The target is the secreted Fusarium protein NIS1, or possibly one domain of it: MRFSIAAASTALLALAEARITGIKVPKEIAVGEPFEAIIVRENYIQSVFDSSIVFGYAPEAQYPGTIGQIADSFALGKAESNKVEPLKKKLTIPEGTKGQGLITAALFSIYGASGSPTISEYNVTVTFGDKTSDEYVSSS

The starting design is a minibinder of 67 residues: NEEREIMLRIAIQKLALYEAFYKNVQKQLKEFADDDDEEMKQFLQQNLPILEQIIKQLREKIKELRQ

This is the structural model for those sequences.
Amino acid sequence: MRFSIAAASTALLALAEARITGIKVPKEIAVGEPFEAIIVRENYIQSVFDSSIVFGYAPEAQYPGTIGQIADSFALGKAESNKVEPLKKKLTIPEGTKGQGLITAALFSIYGASGSPTISEYNVTVTFGDKTSDEYVSSS
Amino acid sequence: NEEREIMLRIAIQKLALYEAFYKNVQKQLKEFADDDDEEMKQFLQQNLPILEQIIKQLREKIKELRQ
């Protein structure tokens, strides 16, 4: 069956609501060179205002509730909220970090009718080095 | 000691994060000045003092940890 009640309901909600669910970045990242991060979005049953997303980087270990050092910050706002298409942002990691590490995104959002502020974190294990891979890895 | 250094590093990183959030909310309120979505403007306005208080607490914690 090509259409179902659930598929029809999702299509109605896709016109109104979506949220960010994760990020994707290259598996290997050349420090000092720009690379593209992908912000993954999908349909959601509530309206979400995505205020801003902040990307950080850290060497192998990092503590919960931190993003490491800030790589960049992007205001999203109304224009980039409730959309399903992936969002692409360029980042550069400063020199000084090599080997296995983390890219973490912290997203500040306002959810639903209550206007609840929510911080979501997405992290990806990457290898910092001298080249940026074509291969991408997804957040957990 | 090592625990104090870890706590200081965490607080500095959190401060930088919340300052970035605060700056972007301020920018968005300016962009929303002509927008007719009054409910969202109200939610953004309500979050400014919350973010300000968190930033104040982090600055105080950093000052305490550095003494």

The site on the target is a set of strands bordered by loops. The strands offer nonpolar side chains, including Phe49, Val54, Ala106, Phe108, Ile110 and Ile119, alongside the hydroxyls of Ser51, Ser52 and Ser73. The loops contribute Tyr63 to Gly68, Lys78, and Gly112 to Ser114. The binder lays its first helix across the site, while its second helix meets the target around Phe49 and Ile110.

All structures and binding changes here come from a computer model's assessment of predicted interfaces, not from measurement. Each step alters the incumbent, the best design so far, and is compared with it.

## Step 1: positions 16, 40 and 43

Changing alanine 16 to lysine, methionine 40 to alanine and phenylalanine 43 to threonine makes computed binding go down. In the binder's first helix, Lys16 only grazes the target's Ile70, which alanine rested against. In the second, Ala40 still meets the target's Phe49, but Thr43 loses Ser114. Shrinking two large nonpolar side chains probably buries less surface. The starting design remains the incumbent.

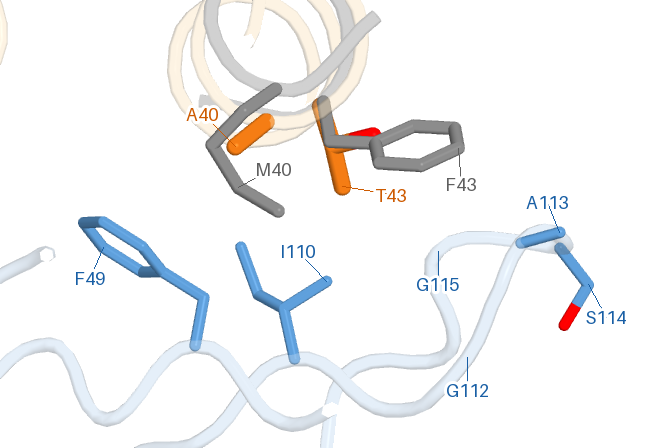
Phenylalanine 43 to threonine and methionine 40 to alanine, with old side chains in gray, new ones in orange, and target residues including Phe49, Ile110 and Ser114 in blue. In every panel, a dashed line is a polar contact in that particular model; a bond that most other predictions lack is treated as absent in the text.

## Step 2: positions 24 and 43

With asparagine 24 to aspartate and phenylalanine 43 to histidine, the design ranks higher and becomes the incumbent. The binder's Asp24 keeps a hydrogen bond to the target's Ser52 but loses the one to Ser73. His43 stays against the target's Ile110 and Gly115 and adds a hydrogen bond to the Ala113 backbone. A ring with polar nitrogens plausibly suits this mix of hydrocarbon and exposed backbone.

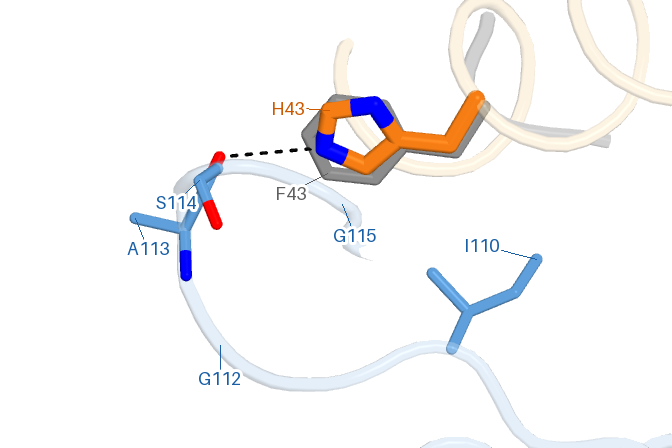
Phenylalanine 43 to histidine beside the target's Ile110, Ala113 and Gly115.

## Step 3: positions 21, 24 and 39

Phenylalanine 21 to tyrosine, aspartate 24 to glutamine and glutamate 39 to valine give what is expected to be a weaker binder. Tyr21 gains a hydrogen bond to the target's Ala106 backbone but loses packing with Ser52, Ala106 and Leu107. Gln24, perhaps too long, drops the bond to the target's Ser52, and Val39 has no lasting contact. The incumbent stays.

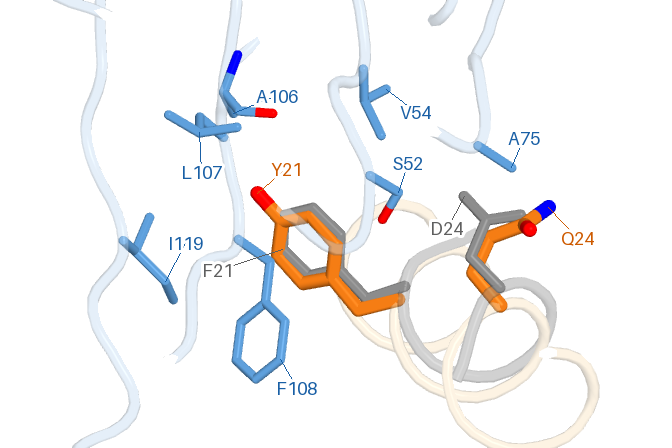
Phenylalanine 21 to tyrosine and aspartate 24 to glutamine near the target's Ser52, Ala106 and Phe108.

## Step 4: positions 24, 28 and 32

Computed binding goes up with aspartate 24 to asparagine, glutamine 28 to leucine and phenylalanine 32 to tyrosine, and all three carry forward. Asn24 regains the target's Ser73. Leu28 gives up hydrogen bonds to the target's Ser51 but extends its packing to Ala75, while Tyr32 keeps its ring contacts and hydrogen-bonds to the Lys78 backbone. Nonpolar contact beside the target's Phe49 may offset the lost bonds, though no change can be credited alone.

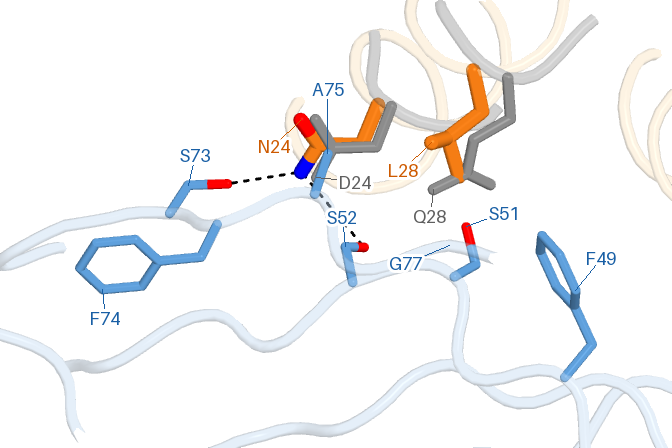
Glutamine 28 to leucine and aspartate 24 to asparagine by the target's Phe49, Ser51, Ser73 and Ala75.

## Step 5: positions 25, 39 and 47

Valine 25 to isoleucine, glutamate 39 to aspartate and asparagine 47 to isoleucine leave the ranking about level, so the incumbent is kept. Ile25 skims the target's Ser51 and Phe108 just as valine did, and Asp39 loses a faint touch with Ala113. In the second helix, Ile47 adds the target's Ile110 to its Phe108 contact, without visible reward.

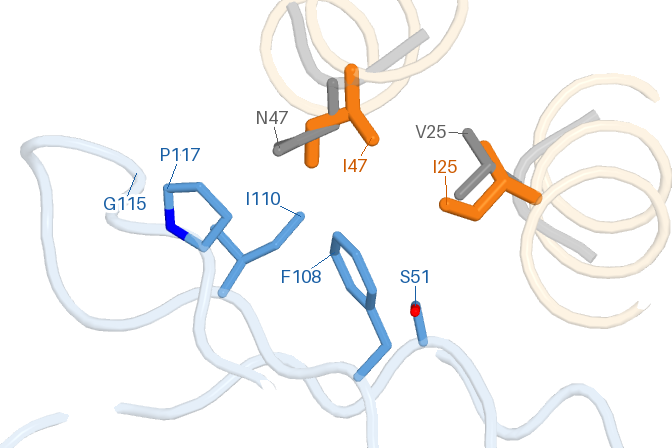
Asparagine 47 to isoleucine and valine 25 to isoleucine around the target's Ser51, Phe108 and Ile110.

## Step 6: positions 17, 21 and 44

The design ranks lower after leucine 17 to isoleucine, phenylalanine 21 to aspartate and leucine 44 to valine. Ile17 and Val44 keep their partners. Asp21 hydrogen-bonds to the target's Ser52 but abandons Val54, Ala106, Phe108 and Ile119. Replacing a ring with a small charged group on this nonpolar patch is the likeliest cost, and the changes are dropped.

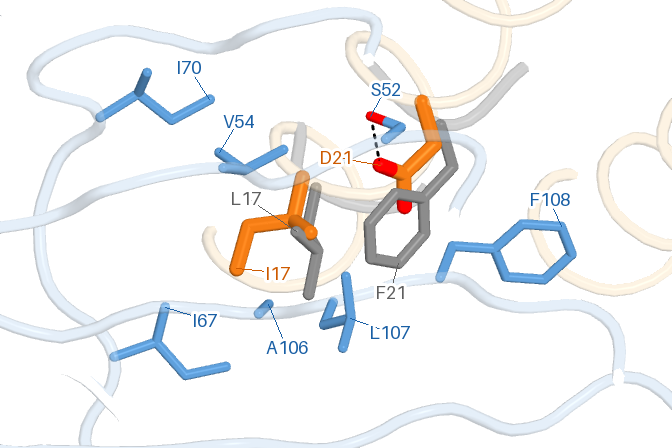
Phenylalanine 21 to aspartate and leucine 17 to isoleucine facing the target's Ser52, Val54, Ala106 and Phe108.

## Step 7: positions 16, 25 and 44

Alanine 16 to leucine, valine 25 to serine and leucine 44 to tryptophan lower computed binding, and none is kept. Leu16 remains at the fringe of the target's Ile70. Ser25 hydrogen-bonds to the target's Ser51, and Trp44 spreads from Phe49 onto Ser51 and Ile110. These gains do not explain the decline; the bulky tryptophan may fit with some strain.

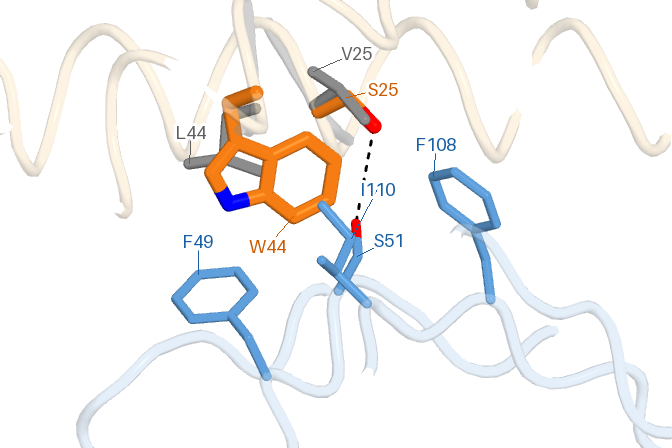
Leucine 44 to tryptophan and valine 25 to serine near the target's Phe49, Ser51 and Ile110.

## Step 8: positions 24 and 43

Asparagine 24 to threonine together with histidine 43 to glutamine is expected to weaken binding, so the incumbent stands. Both new side chains retain their packing, but Thr24 loses the hydrogen bonds to the target's Ser52 and Ser73, and Gln43 loses the one to the Ala113 backbone. Being polar seems insufficient without the right reach and shape.

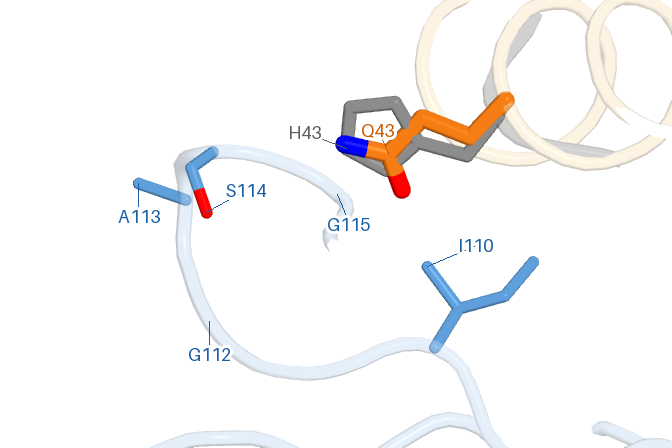
Histidine 43 to glutamine beside the target's Ile110, Ala113 and Gly115.

## Step 9: positions 16, 17 and 43

With alanine 16 to phenylalanine, leucine 17 to histidine and histidine 43 to lysine, the design ranks far lower and is discarded. Phe16 leans on the target's Ile70, His17 trades Ala106 for Ile70, and Lys43 bonds to the backbone of Gly112 instead of Ala113. The binder's Ile10 also loses the target's Tyr63 and Thr66. Added bulk and a polar ring against Val54 and Ile67 may unsettle the first helix.

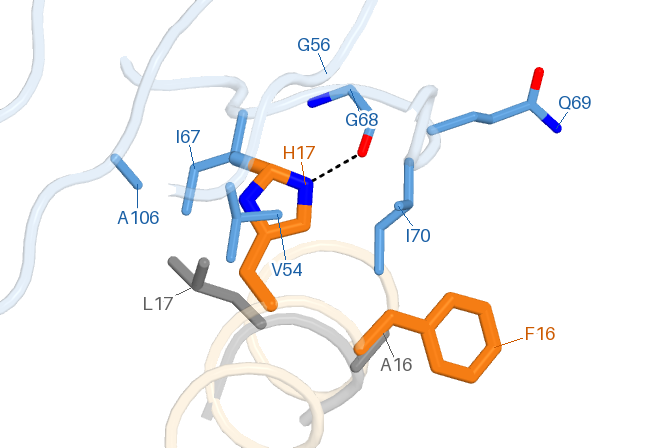
Leucine 17 to histidine and alanine 16 to phenylalanine by the target's Val54, Ile67, Ile70 and Ala106.

## Step 10: positions 37 and 40

Computed binding hardly moves with aspartate 37 to glutamate and methionine 40 to glutamine. Glu37, in the binder's loop, drifts from the target's Lys78, and Gln40 touches only Phe49. The salt bridge from the binder's Asp35 to Lys78 also disappears, suggesting that this charge pair contributes little. The incumbent is unchanged.

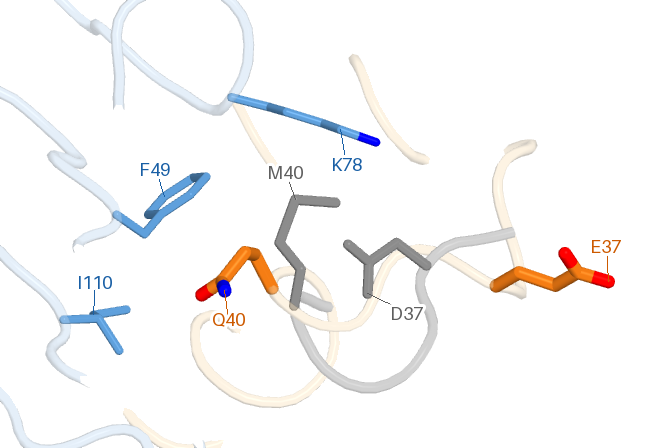
Methionine 40 to glutamine and aspartate 37 to glutamate near the target's Phe49 and Lys78.

## Step 11: positions 10 and 32

Isoleucine 10 to leucine and tyrosine 32 to histidine rank about even with the incumbent, which stays. Leu10 covers the same target loop residues, Tyr63 and Thr66. His32 exchanges the target's Phe49 for Gly77 but preserves the hydrogen bond to the Lys78 backbone, so a smaller ring able to donate that bond appears adequate.

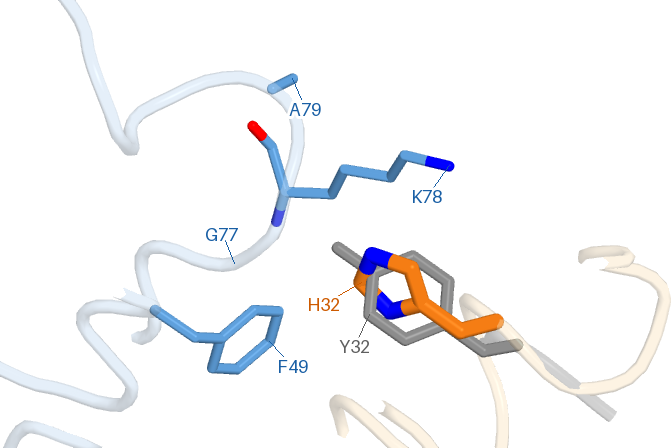
Tyrosine 32 to histidine beside the target's Phe49, Gly77 and Lys78.

## Step 12: positions 39, 40 and 44

A weaker binder is expected from glutamate 39 to aspartate, methionine 40 to tyrosine and leucine 44 to isoleucine, and the set is dropped. Asp39 sits clear of the target, while Tyr40 adds a hydrogen bond to the target's Lys78 backbone. However, the binder's Ile44 and Tyr32 both lose the target's Phe49. Uncovering that ring may outweigh the new bond.

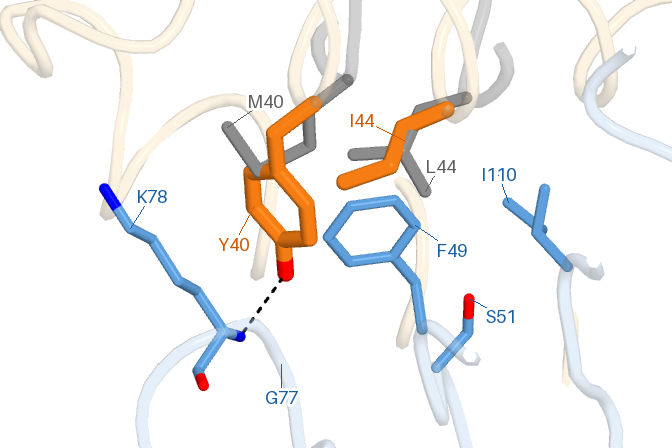
Methionine 40 to tyrosine and leucine 44 to isoleucine around the target's Phe49, Lys78 and Ile110.

## Step 13: positions 18, 39 and 44

Tyrosine 18 to valine, glutamate 39 to glutamine and leucine 44 to histidine send computed binding down. Val18 no longer reaches the target's Ile119, and Gln39 stays marginal. His44 gains the target's Ile110 and a hydrogen bond to Ser51, but the binder's Leu28 and Tyr32 come off Phe49. Lost nonpolar cover is again a plausible cause, and the incumbent holds.

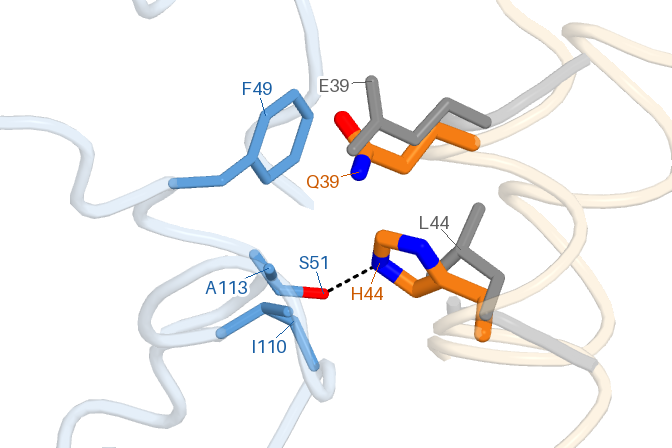
Leucine 44 to histidine and glutamate 39 to glutamine with the target's Phe49, Ser51, Ile110 and Ala113.

## Step 14: positions 10, 21 and 24

The ranking is essentially unchanged by isoleucine 10 to phenylalanine, phenylalanine 21 to tyrosine and asparagine 24 to aspartate, so none is adopted. Phe10 and Asp24 keep their predecessors' contacts, and Tyr21 adds the target's Ser52 and Leu107. Tyrosine is thus tolerated in this setting, which hints that the glutamine at binder position 24 mattered in step 3.

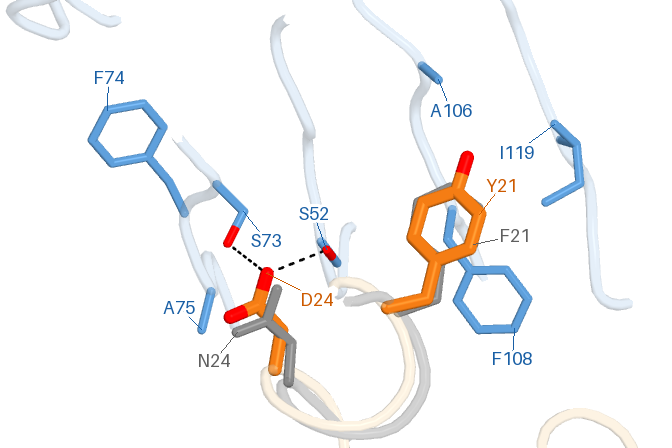
Phenylalanine 21 to tyrosine and asparagine 24 to aspartate near the target's Ser52, Ser73, Ala106 and Phe108.

## Step 15: positions 32, 37 and 44

Tyrosine 32 to glutamine, aspartate 37 to glutamate and leucine 44 to methionine produce a design that ranks lower and is set aside. Gln32 loses the target's Phe49 and the backbone bond to Lys78. Glu37 takes over the Lys78 salt bridge from the binder's Asp35, and Met44 still meets the target's Phe49. The missing ring and its hydrogen bond look like the main loss.

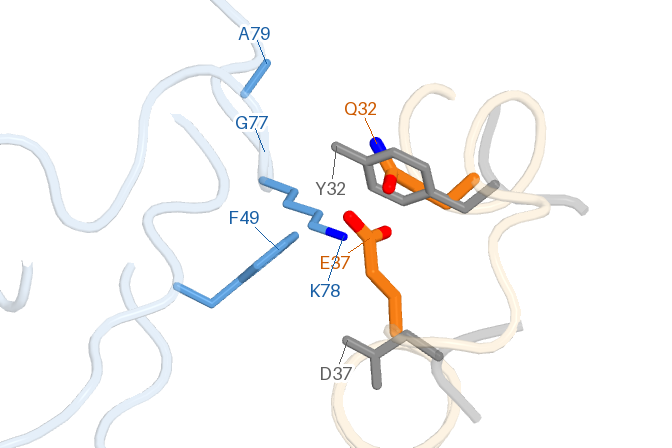
Tyrosine 32 to glutamine and aspartate 37 to glutamate beside the target's Phe49 and Lys78.

## Step 16: positions 13, 39 and 47

Computed binding holds steady with glutamine 13 to alanine, glutamate 39 to aspartate and asparagine 47 to valine. Ala13 only brushes the target's loop at Thr66 and Gly68, Asp39 makes no stable contact, and Val47 adds the target's Pro117. These positions appear forgiving, unless small gains and losses cancel. The incumbent remains.

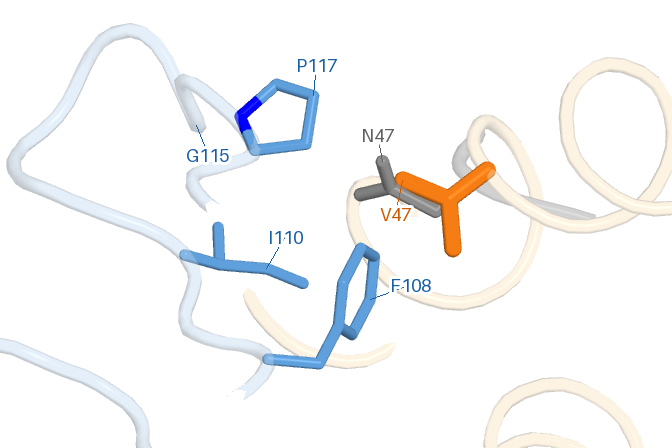
Asparagine 47 to valine near the target's Phe108 and Pro117.

## Step 17: positions 21, 24 and 25

Phenylalanine 21 to tryptophan, asparagine 24 to aspartate and valine 25 to leucine yield what is expected to be a stronger binder, the new incumbent. Trp21 keeps the nonpolar patch, extends to the target's Ser52 and Leu107, and hydrogen-bonds to the Ala106 backbone. Asp24 holds the target's Ser52 and Ser73, and Leu25 settles against Ser51 and Phe108. Fuller coverage of the strands probably explains the gain, even though the binder's Tyr18 loses Ile119.

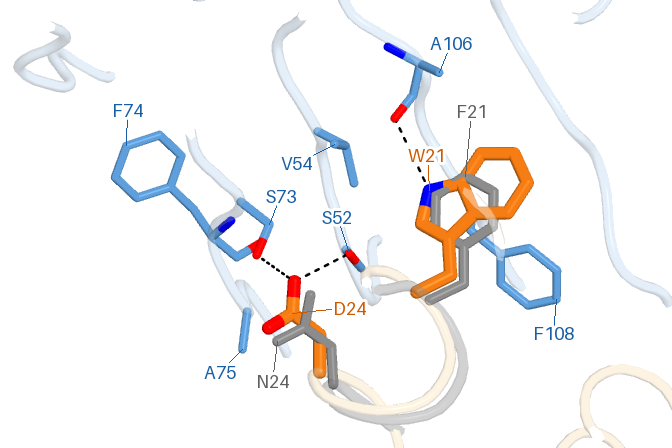
Phenylalanine 21 to tryptophan and asparagine 24 to aspartate by the target's Ser52, Val54, Ser73, Ala106 and Phe108.

## Step 18: positions 9 and 40

Arginine 9 to aspartate and methionine 40 to glutamine make no clear difference to the ranking, and the incumbent is retained. Binder position 9 scarcely meets the target's Tyr63 with either charge. Gln40 keeps the target's Phe49 and releases Lys78, as in step 10, suggesting that the latter contact is dispensable.

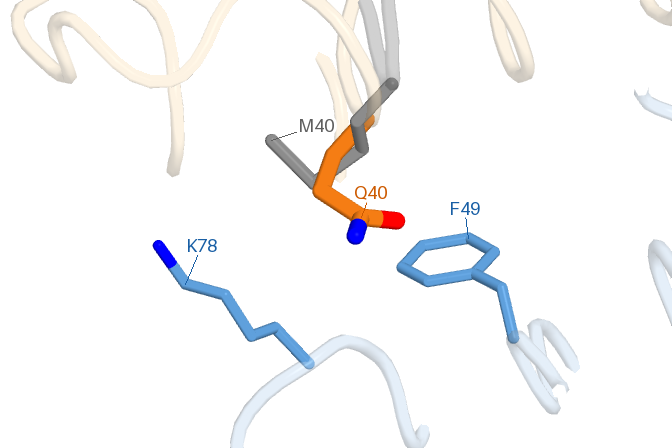
Methionine 40 to glutamine beside the target's Phe49 and Lys78.

## The final design and what the target favors

The best design overall comes from step 17: NEEREIMLRIAIQKLALYEAWYKDLQKLLKEYADDDDEEMKQHLQQNLPILEQIIKQLREKIKELRQ

It ranks far higher than the start, with a confidently predicted interface. Its changed residues are Trp21, Asp24, Leu25, Leu28, Tyr32 and His43.

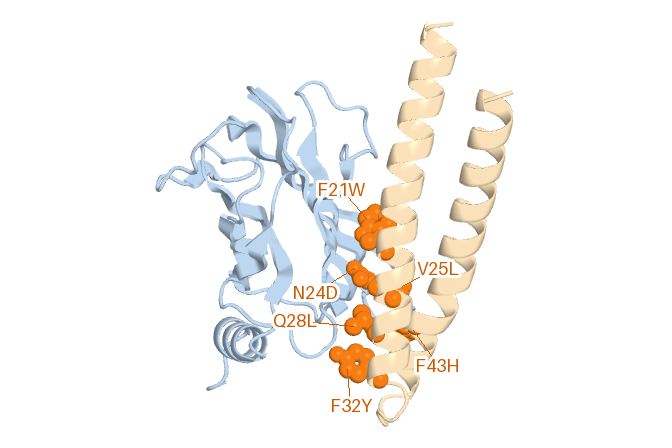
The final complex, with the target pale blue, the binder pale orange, and side chains that differ from the start as orange spheres.

Because changes always came in groups, preferences at single positions are inferences. The predictions favor a nonpolar core along the binder's first helix: leucine at 17 against the target's Val54 and Ile67, a large aromatic at 21 over Ala106 and Phe108, and leucines at 25 and 28. Tryptophan at 21 combines broad packing with a backbone hydrogen bond. Leucine at binder position 44 helps cover the target's Phe49, and every design replacing it ranks lower.

Around that core, the predictions favor well-placed polar groups: aspartate or asparagine at binder position 24 for the target's Ser52 and Ser73, tyrosine or histidine at 32 for the Lys78 backbone, and histidine at 43 for the Ala113 backbone. Binder positions 9, 10, 13, 39 and 47 appear tolerant, and 40 accepts methionine or glutamine.

The predictions disfavor enlarging the binder's Ala16, placing charged or polar groups on the target's nonpolar patch, and giving up cover of its Phe49 in exchange for an extra hydrogen bond or salt bridge.